# Reading a nanobody interface on acylphosphatase

An arginine projects from a helix of bacterial acylphosphatase, offering a binder both a charged tip and a long hydrocarbon stem. The site around it is the target of the nanobody studied here. All structures and binding outcomes below come from computation, and none has been measured.

Target sequence: MVKKSIERLHATVFGRVQGVSFRFYTRDTASELDLTGWVANRYDGSVEVVAEGPRAALDRLLEFLHQGPPMARIDQVQHEYFPATGEFKHFTIE

Starting nanobody: QVQLVESGGGMVQPGGSLRLSCAASGFTFYLFDMSWVRRAPGKGPEWVSYISYNGSEIDYADSVKGRFTISRDNAKNTLYLQMNSLKPEDTALYYCARVKVTSDELTFSIWGQGTQVTVSS

Folding the sequences together gives this model.
Amino acid sequence: MVKKSIERLHATVFGRVQGVSFRFYTRDTASELDLTGWVANRYDGSVEVVAEGPRAALDRLLEFLHQGPPMARIDQVQHEYFPATGEFKHFTIE
Amino acid sequence: QVQLVESGGGMVQPGGSLRLSCAASGFTFYLFDMSWVRRAPGKGPEWVSYISYNGSEIDYADSVKGRFTISRDNAKNTLYLQMNSLKPEDTALYYCARVKVTSDELTFSIWGQGTQVTVSS
């Protein structure tokens, strides 16, 4: 029997990351990876991401967050993994 | 719009070569593992080859090992299949397929329309 579990990725992305379509690219990427959760701009200029799904897909999303869309400059990505709650139906922009 | 478009098929004599291309658009290509799958007349799909998203892992069906080479160019969003020493049993419609990231089994989320390869005298 193959055991599969879902986890939660919580990430904060710093740099020139707002006004560069970061949330749009993140939503599309997460949806193509079959992840649920959300992405939002923060008042300090960072982007916050919460995503749930299998660890392999979360790691692919994290790789995207380190690269960002073409016009972004990524200075730092902070992240942690948590147990998933299963609360999200889709991946949305907040 | 997520799309995979194959090209490069055609007719060739046994022993010949063809190079297939697959242009990807509408998704972040460099994050997805990819495969070639073929369907011979009257048969179901047969997996041909696999390449991981960064190219570090490559695999082939036993029937094509040593004759076919899969590759990708992530800067151009393109997947390739170099087919050498072609045999009549390689005749099939060849599909480019995007691999589901979260599956333990090799399964595919998107397919192209296919490109026909015909190997005959």
């Amino acid at each position: 029997m193959v055991k599969k579990s879902i986890e939660r990725l919580h990430a904060t992305v710093f740099g020139r990351v707002q006004g560069v379509s970061f949330r749009f690219y993140t939503r599309d990427t997460a949806s193509e990876l079959d992840l649920t959760g959300w992405v939002a701009n923060r008042y300090d200029g960072s982007v916050e991401v919460v995503a749930e799904g299998p660890r392999a897909a979360l790691d692919r999303l994290l790789e995207f967050l380190h690269q960002g869309p073409p016009m972004a400059r990524i200075d730092q990505v902070q992240h942690e993994y948590f147990p998933a709650t299963g609360e999200f139906k889709h991946f949305t922009i907040e | 719009q997520v799309q995979l478009v194959e090209s490069g098929g055609g007719m060739v004599q046994p022993g010949g070569s063809l190079r297939l291309s697959c242009a990807a658009s509408g998704f972040t290509f460099y994050l997805f593992d990819m495969s070639w799958v073929r369907r011979a007349p009257g048969k179901g799909p047969e997996w041909v080859s696999y390449i991981s998203y960064n190219g570090s892992e490559i695999d082939y069906a036993d029937s094509v090992k040593g004759r076919f080479t899969i590759s990708r160019d992530n800067a151009k969003n393109t997947l390739y299949l170099q087919m050498n020493s072609l045999k009549p049993e390689d005749t099939a419609l060849y599909y480019c397929a995007r691999v589901k990231v979260t599956s333990d089994e090799l399964t595919f989320s998107i397919w192209g329309q296919g490109t026909q390869v015909t190997v005959s005298s």

Residues are numbered sequentially along each chain, not by an antibody scheme. Every mutation is in the nanobody, whose binding loops are CDR1, CDR2 and CDR3. Each mutant is made from and compared with the reference, the best design so far.

## 1. V101→F and S103→T

What follows from enlarging two CDR3 side chains?

Prediction: Binding is expected to stay about the same, and the reference is unchanged. Like valine, F101 rests against target L33, A56, A57 and R60, while position 103 still only grazes target K4. Elsewhere, binder T28 shifts its hydrogen bonding from target T29 to E32, and binder F27 and L31 lose contact with target E32 and E63, respectively.

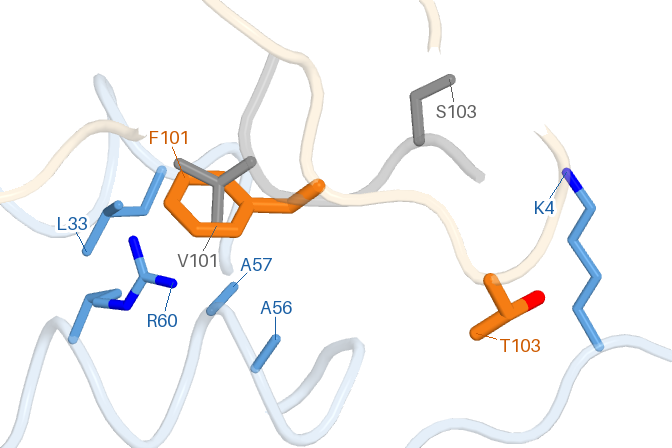
V101→F and S103→T, with old side chains in gray, new ones in orange, and target K4, L33, A56, A57 and R60 in blue. Only one of the repeated predictions is pictured each time, with dashes for its possible hydrogen bonds; the text counts only contacts that most of the models share.

## 2. D33→E

Does the length of this CDR1 acid matter?

Prediction: Glutamate is predicted to weaken binding and is not kept. Binder D33 forms a salt bridge with target R60, whereas the mutant cannot be placed with confidence. Since the charge is preserved, the bridge may depend on aspartate's shorter reach.

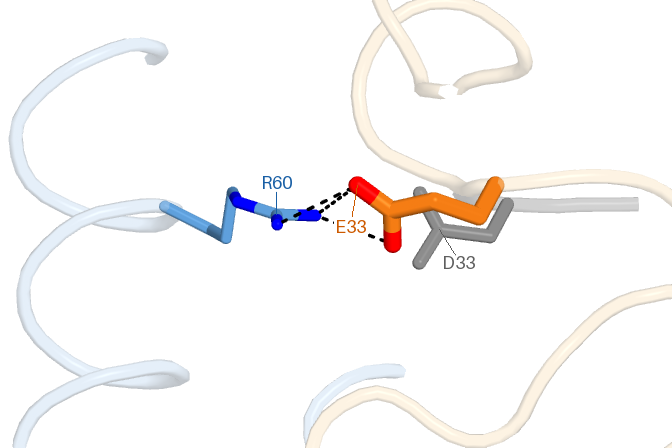
D33→E beside target R60.

## 3. D33→P

What does proline do at the same position?

Prediction: It greatly destabilizes the modelled complex, so D33 stays. No reliable pose emerges, but proline has no charge to pair with target R60 and may also distort CDR1.

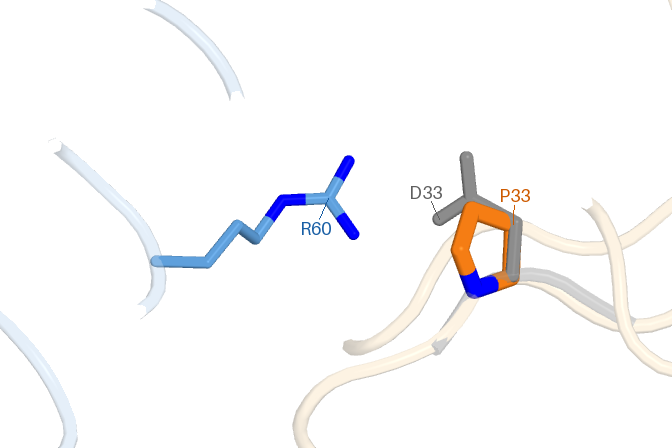
D33→P laid onto the reference pose, with target R60.

## 4. T107→V and F108→Y

What happens when one CDR3 residue loses a hydroxyl and its neighbor gains one?

Prediction: The pair is predicted to strengthen binding, and this mutant becomes the reference. Neither position touches the target consistently before or after, so contacts do not explain the gain, and neither mutation can be credited alone.

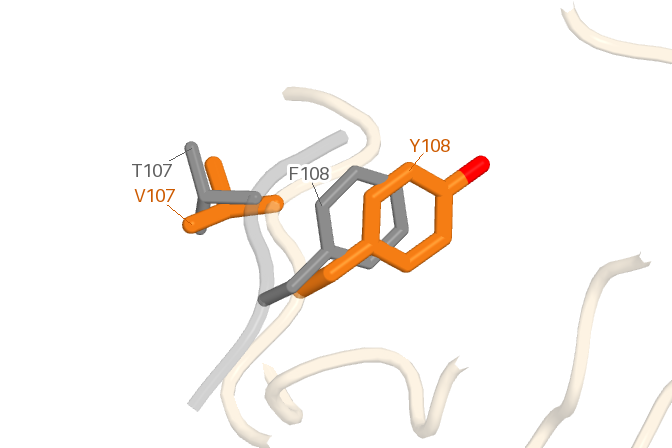
T107→V and F108→Y, with no target residue near enough to draw.

## 5. L31→D

How does an acid fare in place of this CDR1 leucine?

Prediction: Computed binding weakens sharply, and the mutation is dropped. Binder L31 lies against target R60 and makes a backbone hydrogen bond to it, while the mutant's pose is uncertain. Even beside an arginine, this position seems to need a nonpolar surface, perhaps because burying a carboxylate strips away its water.

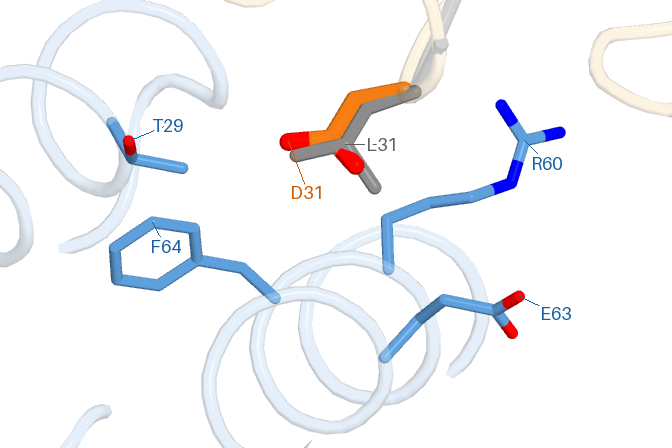
L31→D laid onto the reference pose, with target T29, R60, E63 and F64.

## 6. L31→I

How does leucine's isomer fare there?

Prediction: Isoleucine is predicted to stabilize the complex and joins the reference. It preserves the packing and backbone hydrogen bond with target R60 and also reaches target L33 and F64. Branching closer to the backbone probably fits this hydrophobic patch more snugly.

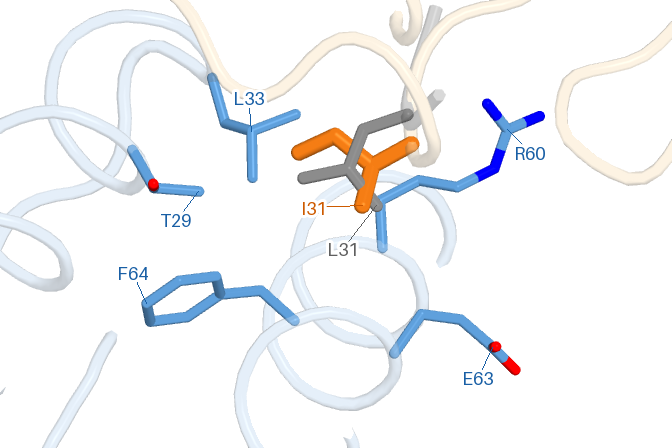
L31→I among target T29, L33, R60, E63 and F64.

## 7. Y30→I and Y53→N

What if tyrosines in CDR1 and CDR2 both become smaller residues?

Prediction: Binding is predicted to weaken greatly, so both tyrosines stay. Binder Y30 leans on target F64 and Q67, which I30 only brushes. N53 still meets target R60 but trades packing against E63 for a hydrogen bond, and binder I31 shifts its packing from target R60 to T29. Lost aromatic surface is a plausible cause, though the two effects cannot be separated.

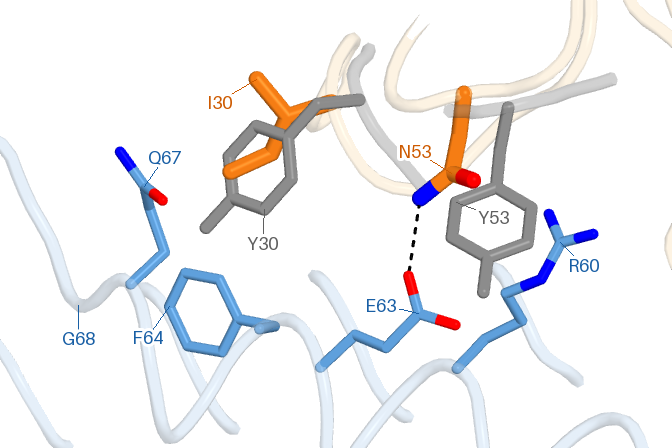
Y30→I and Y53→N with target R60, E63, F64, Q67 and G68.

## 8. Y53→P

What is the effect of proline in CDR2?

Prediction: The modelled complex is strongly destabilized, and the reference stands. Binder Y53 spans target R60 and E63, while proline reaches only R60. The tyrosine ring probably covers more of this helix, and proline may also strain the loop.

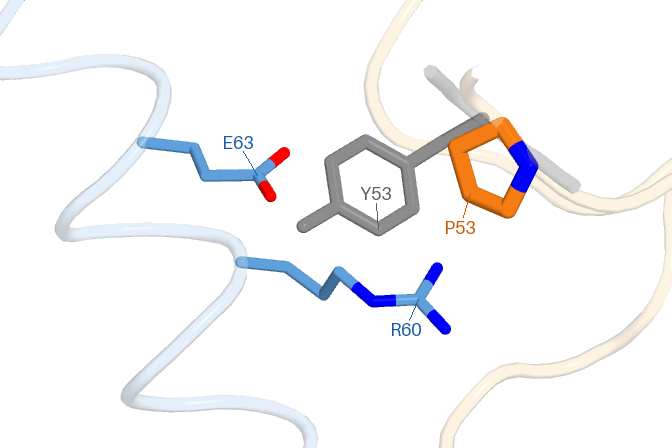
Y53→P beside target R60 and E63.

## 9. Y30→I and D33→E

How do these CDR1 mutations behave together?

Prediction: They are expected to weaken binding severely, and neither is kept. In the reference, Y30 contacts target F64 and Q67, and D33 pairs with target R60. The mutant has no dependable pose, so disruption of those contacts is only an inference.

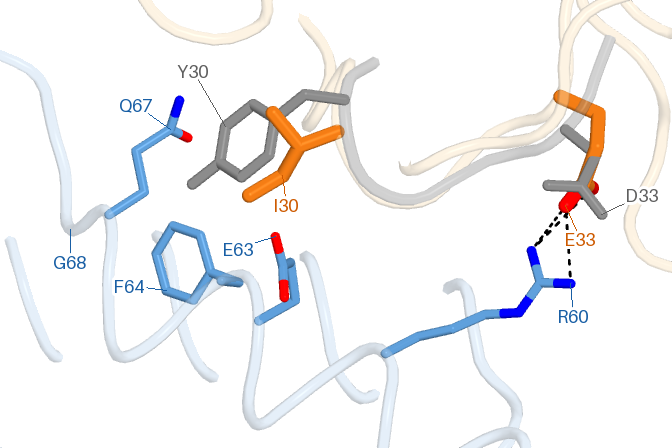
Y30→I and D33→E with target R60, E63, F64, Q67 and G68.

## 10. R98→T

What follows when threonine replaces the arginine at the base of CDR3?

Prediction: A large destabilization is predicted, so R98 remains. Its salt bridge with target E32 disappears, and threonine finds no lasting partner. Target E63 also exchanges contact with binder Y53 for binder Y30. Reaching E32 appears to take a long, positive side chain.

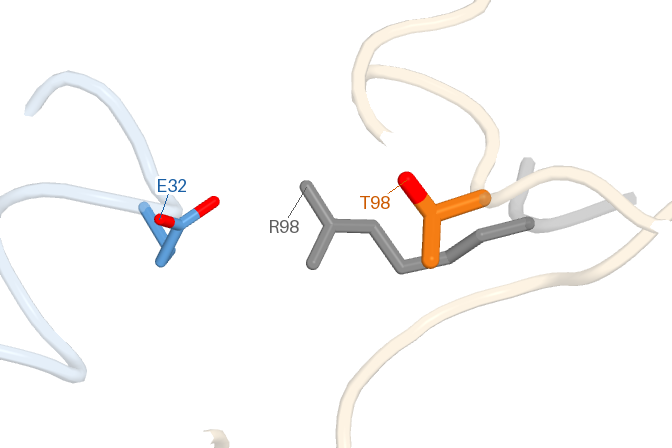
R98→T near target E32.

## 11. S103→T

What does an extra methyl group at this CDR3 position do alone?

Prediction: Computed binding is essentially unchanged, and the reference keeps serine. S103 only skims target K4 and threonine makes no steady contact, so little seems to be at stake in this exchange.

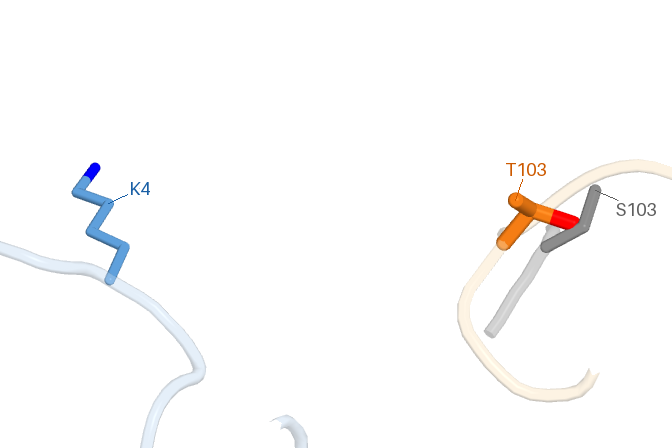
S103→T near target K4.

## 12. D104→N

Does the charge on this CDR3 aspartate matter?

Prediction: The complex is predicted to be about as stable without it, and the reference holds. A salt bridge with target K4 dwindles to a glancing contact. That bridge may contribute little, as is common when water competes for both charges.

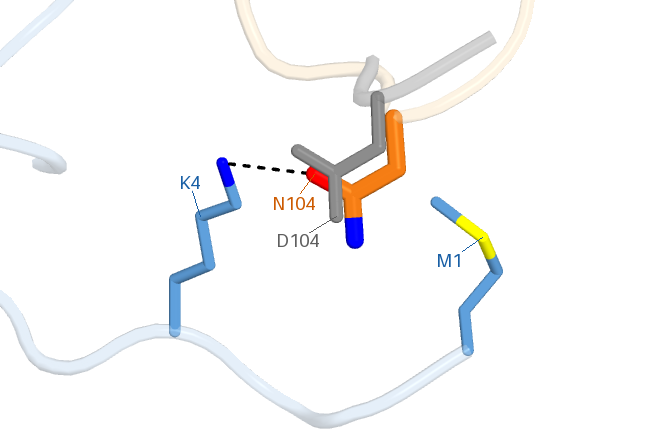
D104→N with target M1 and K4.

## 13. K100→N

Does the charge on this CDR3 lysine matter?

Prediction: Asparagine is predicted to weaken binding, so lysine stays. Both residues make only marginal contact with target D34, which leaves the loss unexplained by direct contacts. Longer-range attraction between lysine and that acid is one possibility.

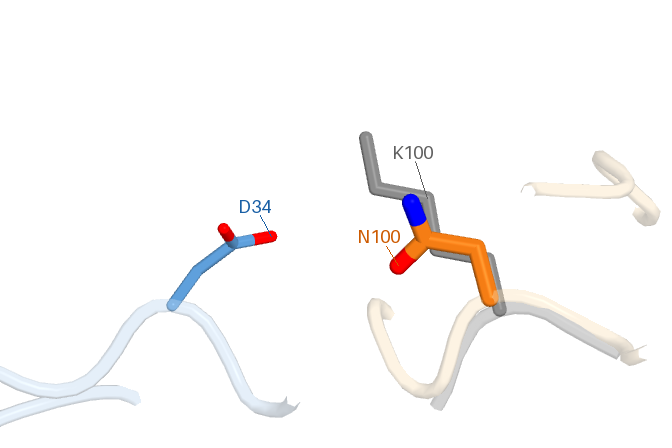
K100→N near target D34.

## 14. V101→F

How does this CDR3 phenylalanine behave alone in the current reference?

Prediction: It greatly weakens predicted binding and is set aside. Valine nestles against target L33, A56, A57 and R60, whereas phenylalanine loses A56. The ring was tolerated alongside S103→T in mutant 1, so context seems to matter. Binder I31 now also contacts target L33 and may leave less room.

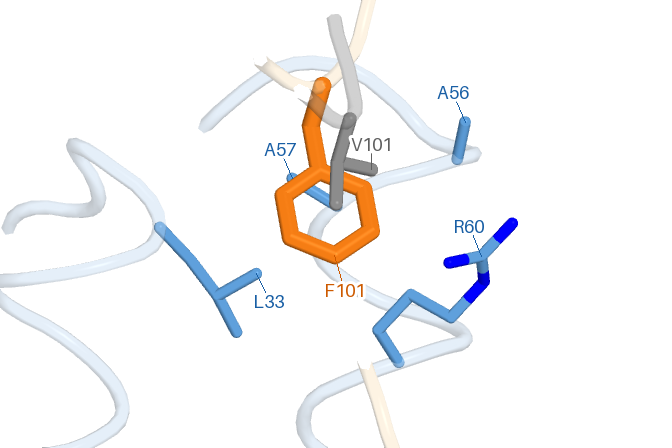
V101→F against target L33, A56, A57 and R60.

## 15. T102→G

What comes of removing this CDR3 side chain?

Prediction: Glycine is predicted to strengthen binding and is carried forward. Threonine's packing against target P54 gives way to a backbone hydrogen bond with target K4, and binder K100 gains a salt bridge to target D34. Glycine's flexibility probably lets the loop settle into a shape that allows both.

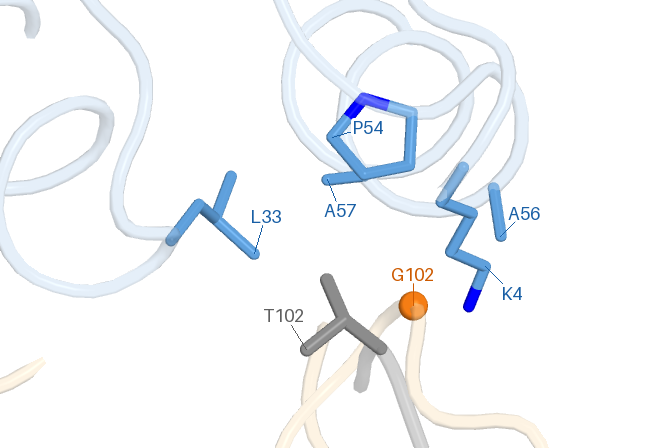
T102→G with target K4, L33, P54, A56 and A57.

## 16. Y30→F and V101→F

What results from placing phenylalanine in both CDR1 and CDR3?

Prediction: The pair is expected to destabilize the complex greatly and is not adopted. F30 retains target F64 and Q67, and F101 retains all of valine's partners. Binder F32 loses target L33, while binder T28 gains target F64. These shifts explain little, but mutant 14 suggests that V101→F could account for much of the loss.

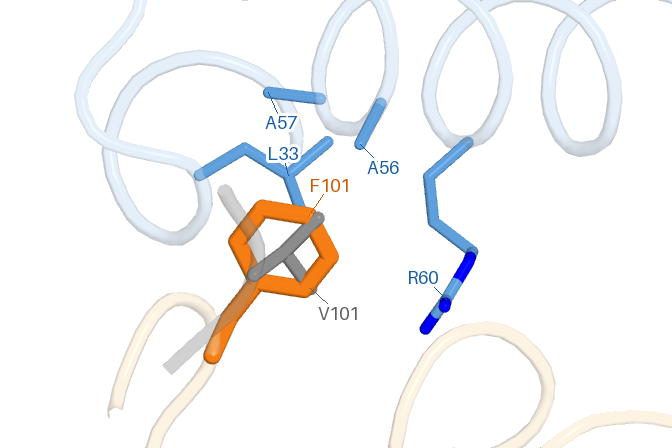
V101→F with target L33, A56, A57 and R60.

## 17. F32→Y and S103→Q

What about an added hydroxyl in CDR1 with a longer polar residue in CDR3?

Prediction: Modelled binding is much weaker, and neither mutation is kept. Binder F32 sits against target E32 and L33, while tyrosine adds a hydrogen bond to E32 but loses L33. Position 103 still only brushes target K4, and binder Y30 picks up target E63. The lost hydrophobic contact may be responsible, though neither mutation is tested alone.

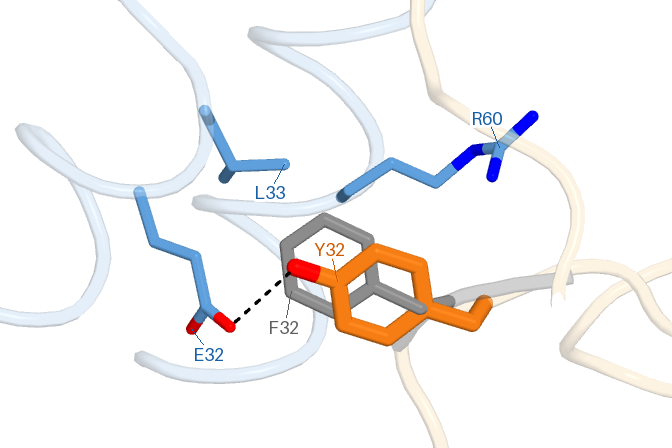
F32→Y with target E32, L33 and R60.

## 18. Y30→L and I110→Y

What if CDR1 gives up a tyrosine and CDR3 acquires one?

Prediction: The exchange is predicted to destabilize the complex severely, leaving the reference in place. L30 keeps target Q67 but loses F64, while position 110 hardly meets target E32 in either form. The missing ring at position 30 is a likely, though unproven, cause.

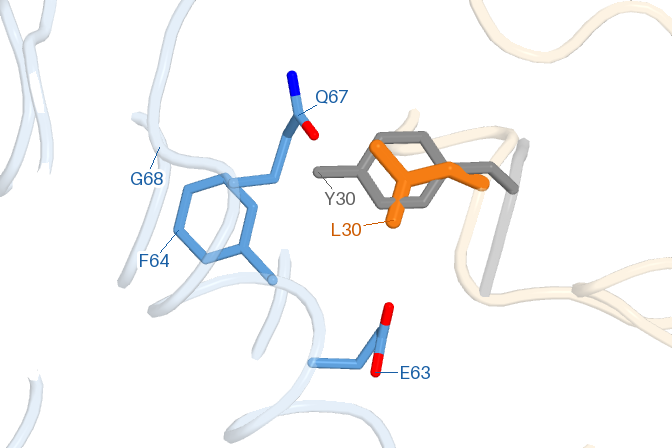
Y30→L with target E63, F64, Q67 and G68.

## 19. R98→N and K100→Y

What happens when two basic CDR3 residues become neutral?

Prediction: Expected binding weakens greatly, and both mutations are discarded. Binder R98 and K100 form salt bridges with target E32 and D34, respectively. The mutant cannot be positioned reliably, but lost charge pairing would agree with mutants 10 and 13.

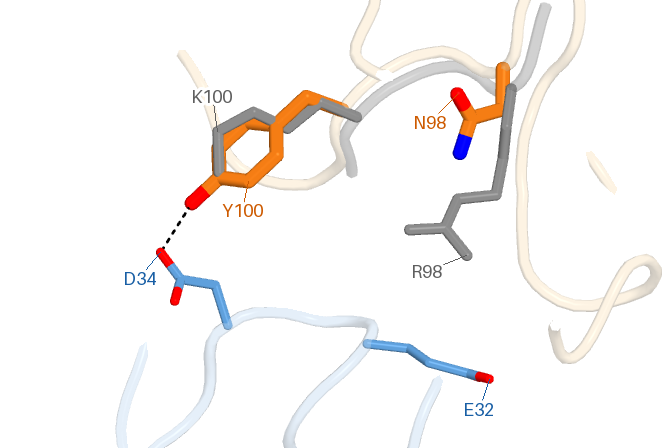
R98→N and K100→Y with target E32 and D34.

## The resulting design

The best design overall is mutant 15, which carries L31→I, T102→G, T107→V and F108→Y. It is predicted to bind far more strongly than the starting nanobody, and its interface is modelled with confidence.

Final sequence: QVQLVESGGGMVQPGGSLRLSCAASGFTFYIFDMSWVRRAPGKGPEWVSYISYNGSEIDYADSVKGRFTISRDNAKNTLYLQMNSLKPEDTALYYCARVKVGSDELVYSIWGQGTQVTVSS

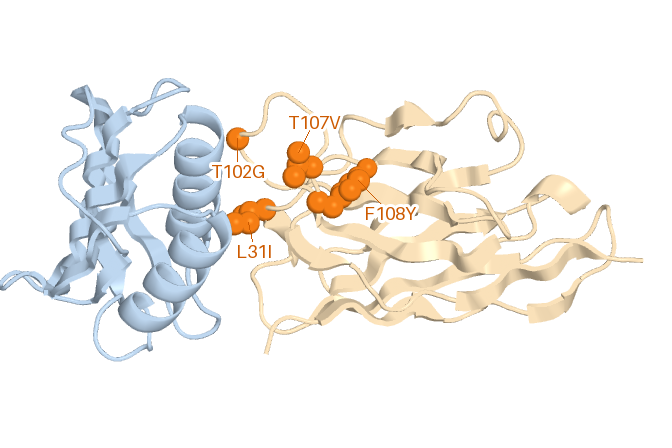
The whole final complex, with the target in pale blue, the binder in pale orange and side chains that differ from the start as orange spheres.

## What this target wants from a binder

The predictions favor compact hydrophobic residues around target L33 and R60, namely isoleucine at binder position 31 and valine at 101. They also favor keeping the flanking aromatics: Y30 on target F64 and Q67, F32 on target E32 and L33, and Y53 on target R60 and E63.

The preferred charges are a short acid at binder position 33 for target R60, arginine at 98 for target E32, and lysine at 100 for target D34. Glycine at binder position 102 suits a backbone hydrogen bond to target K4. Binder V107 and Y108 are favored as a pair without steady target contact, and conservative changes at 103 and 104 make little difference.

The predictions argue against an acid at binder position 31, a longer acid at 33, proline at 33 or 53, neutral residues at 98 or 100, and phenylalanine at 101 in the improved backgrounds.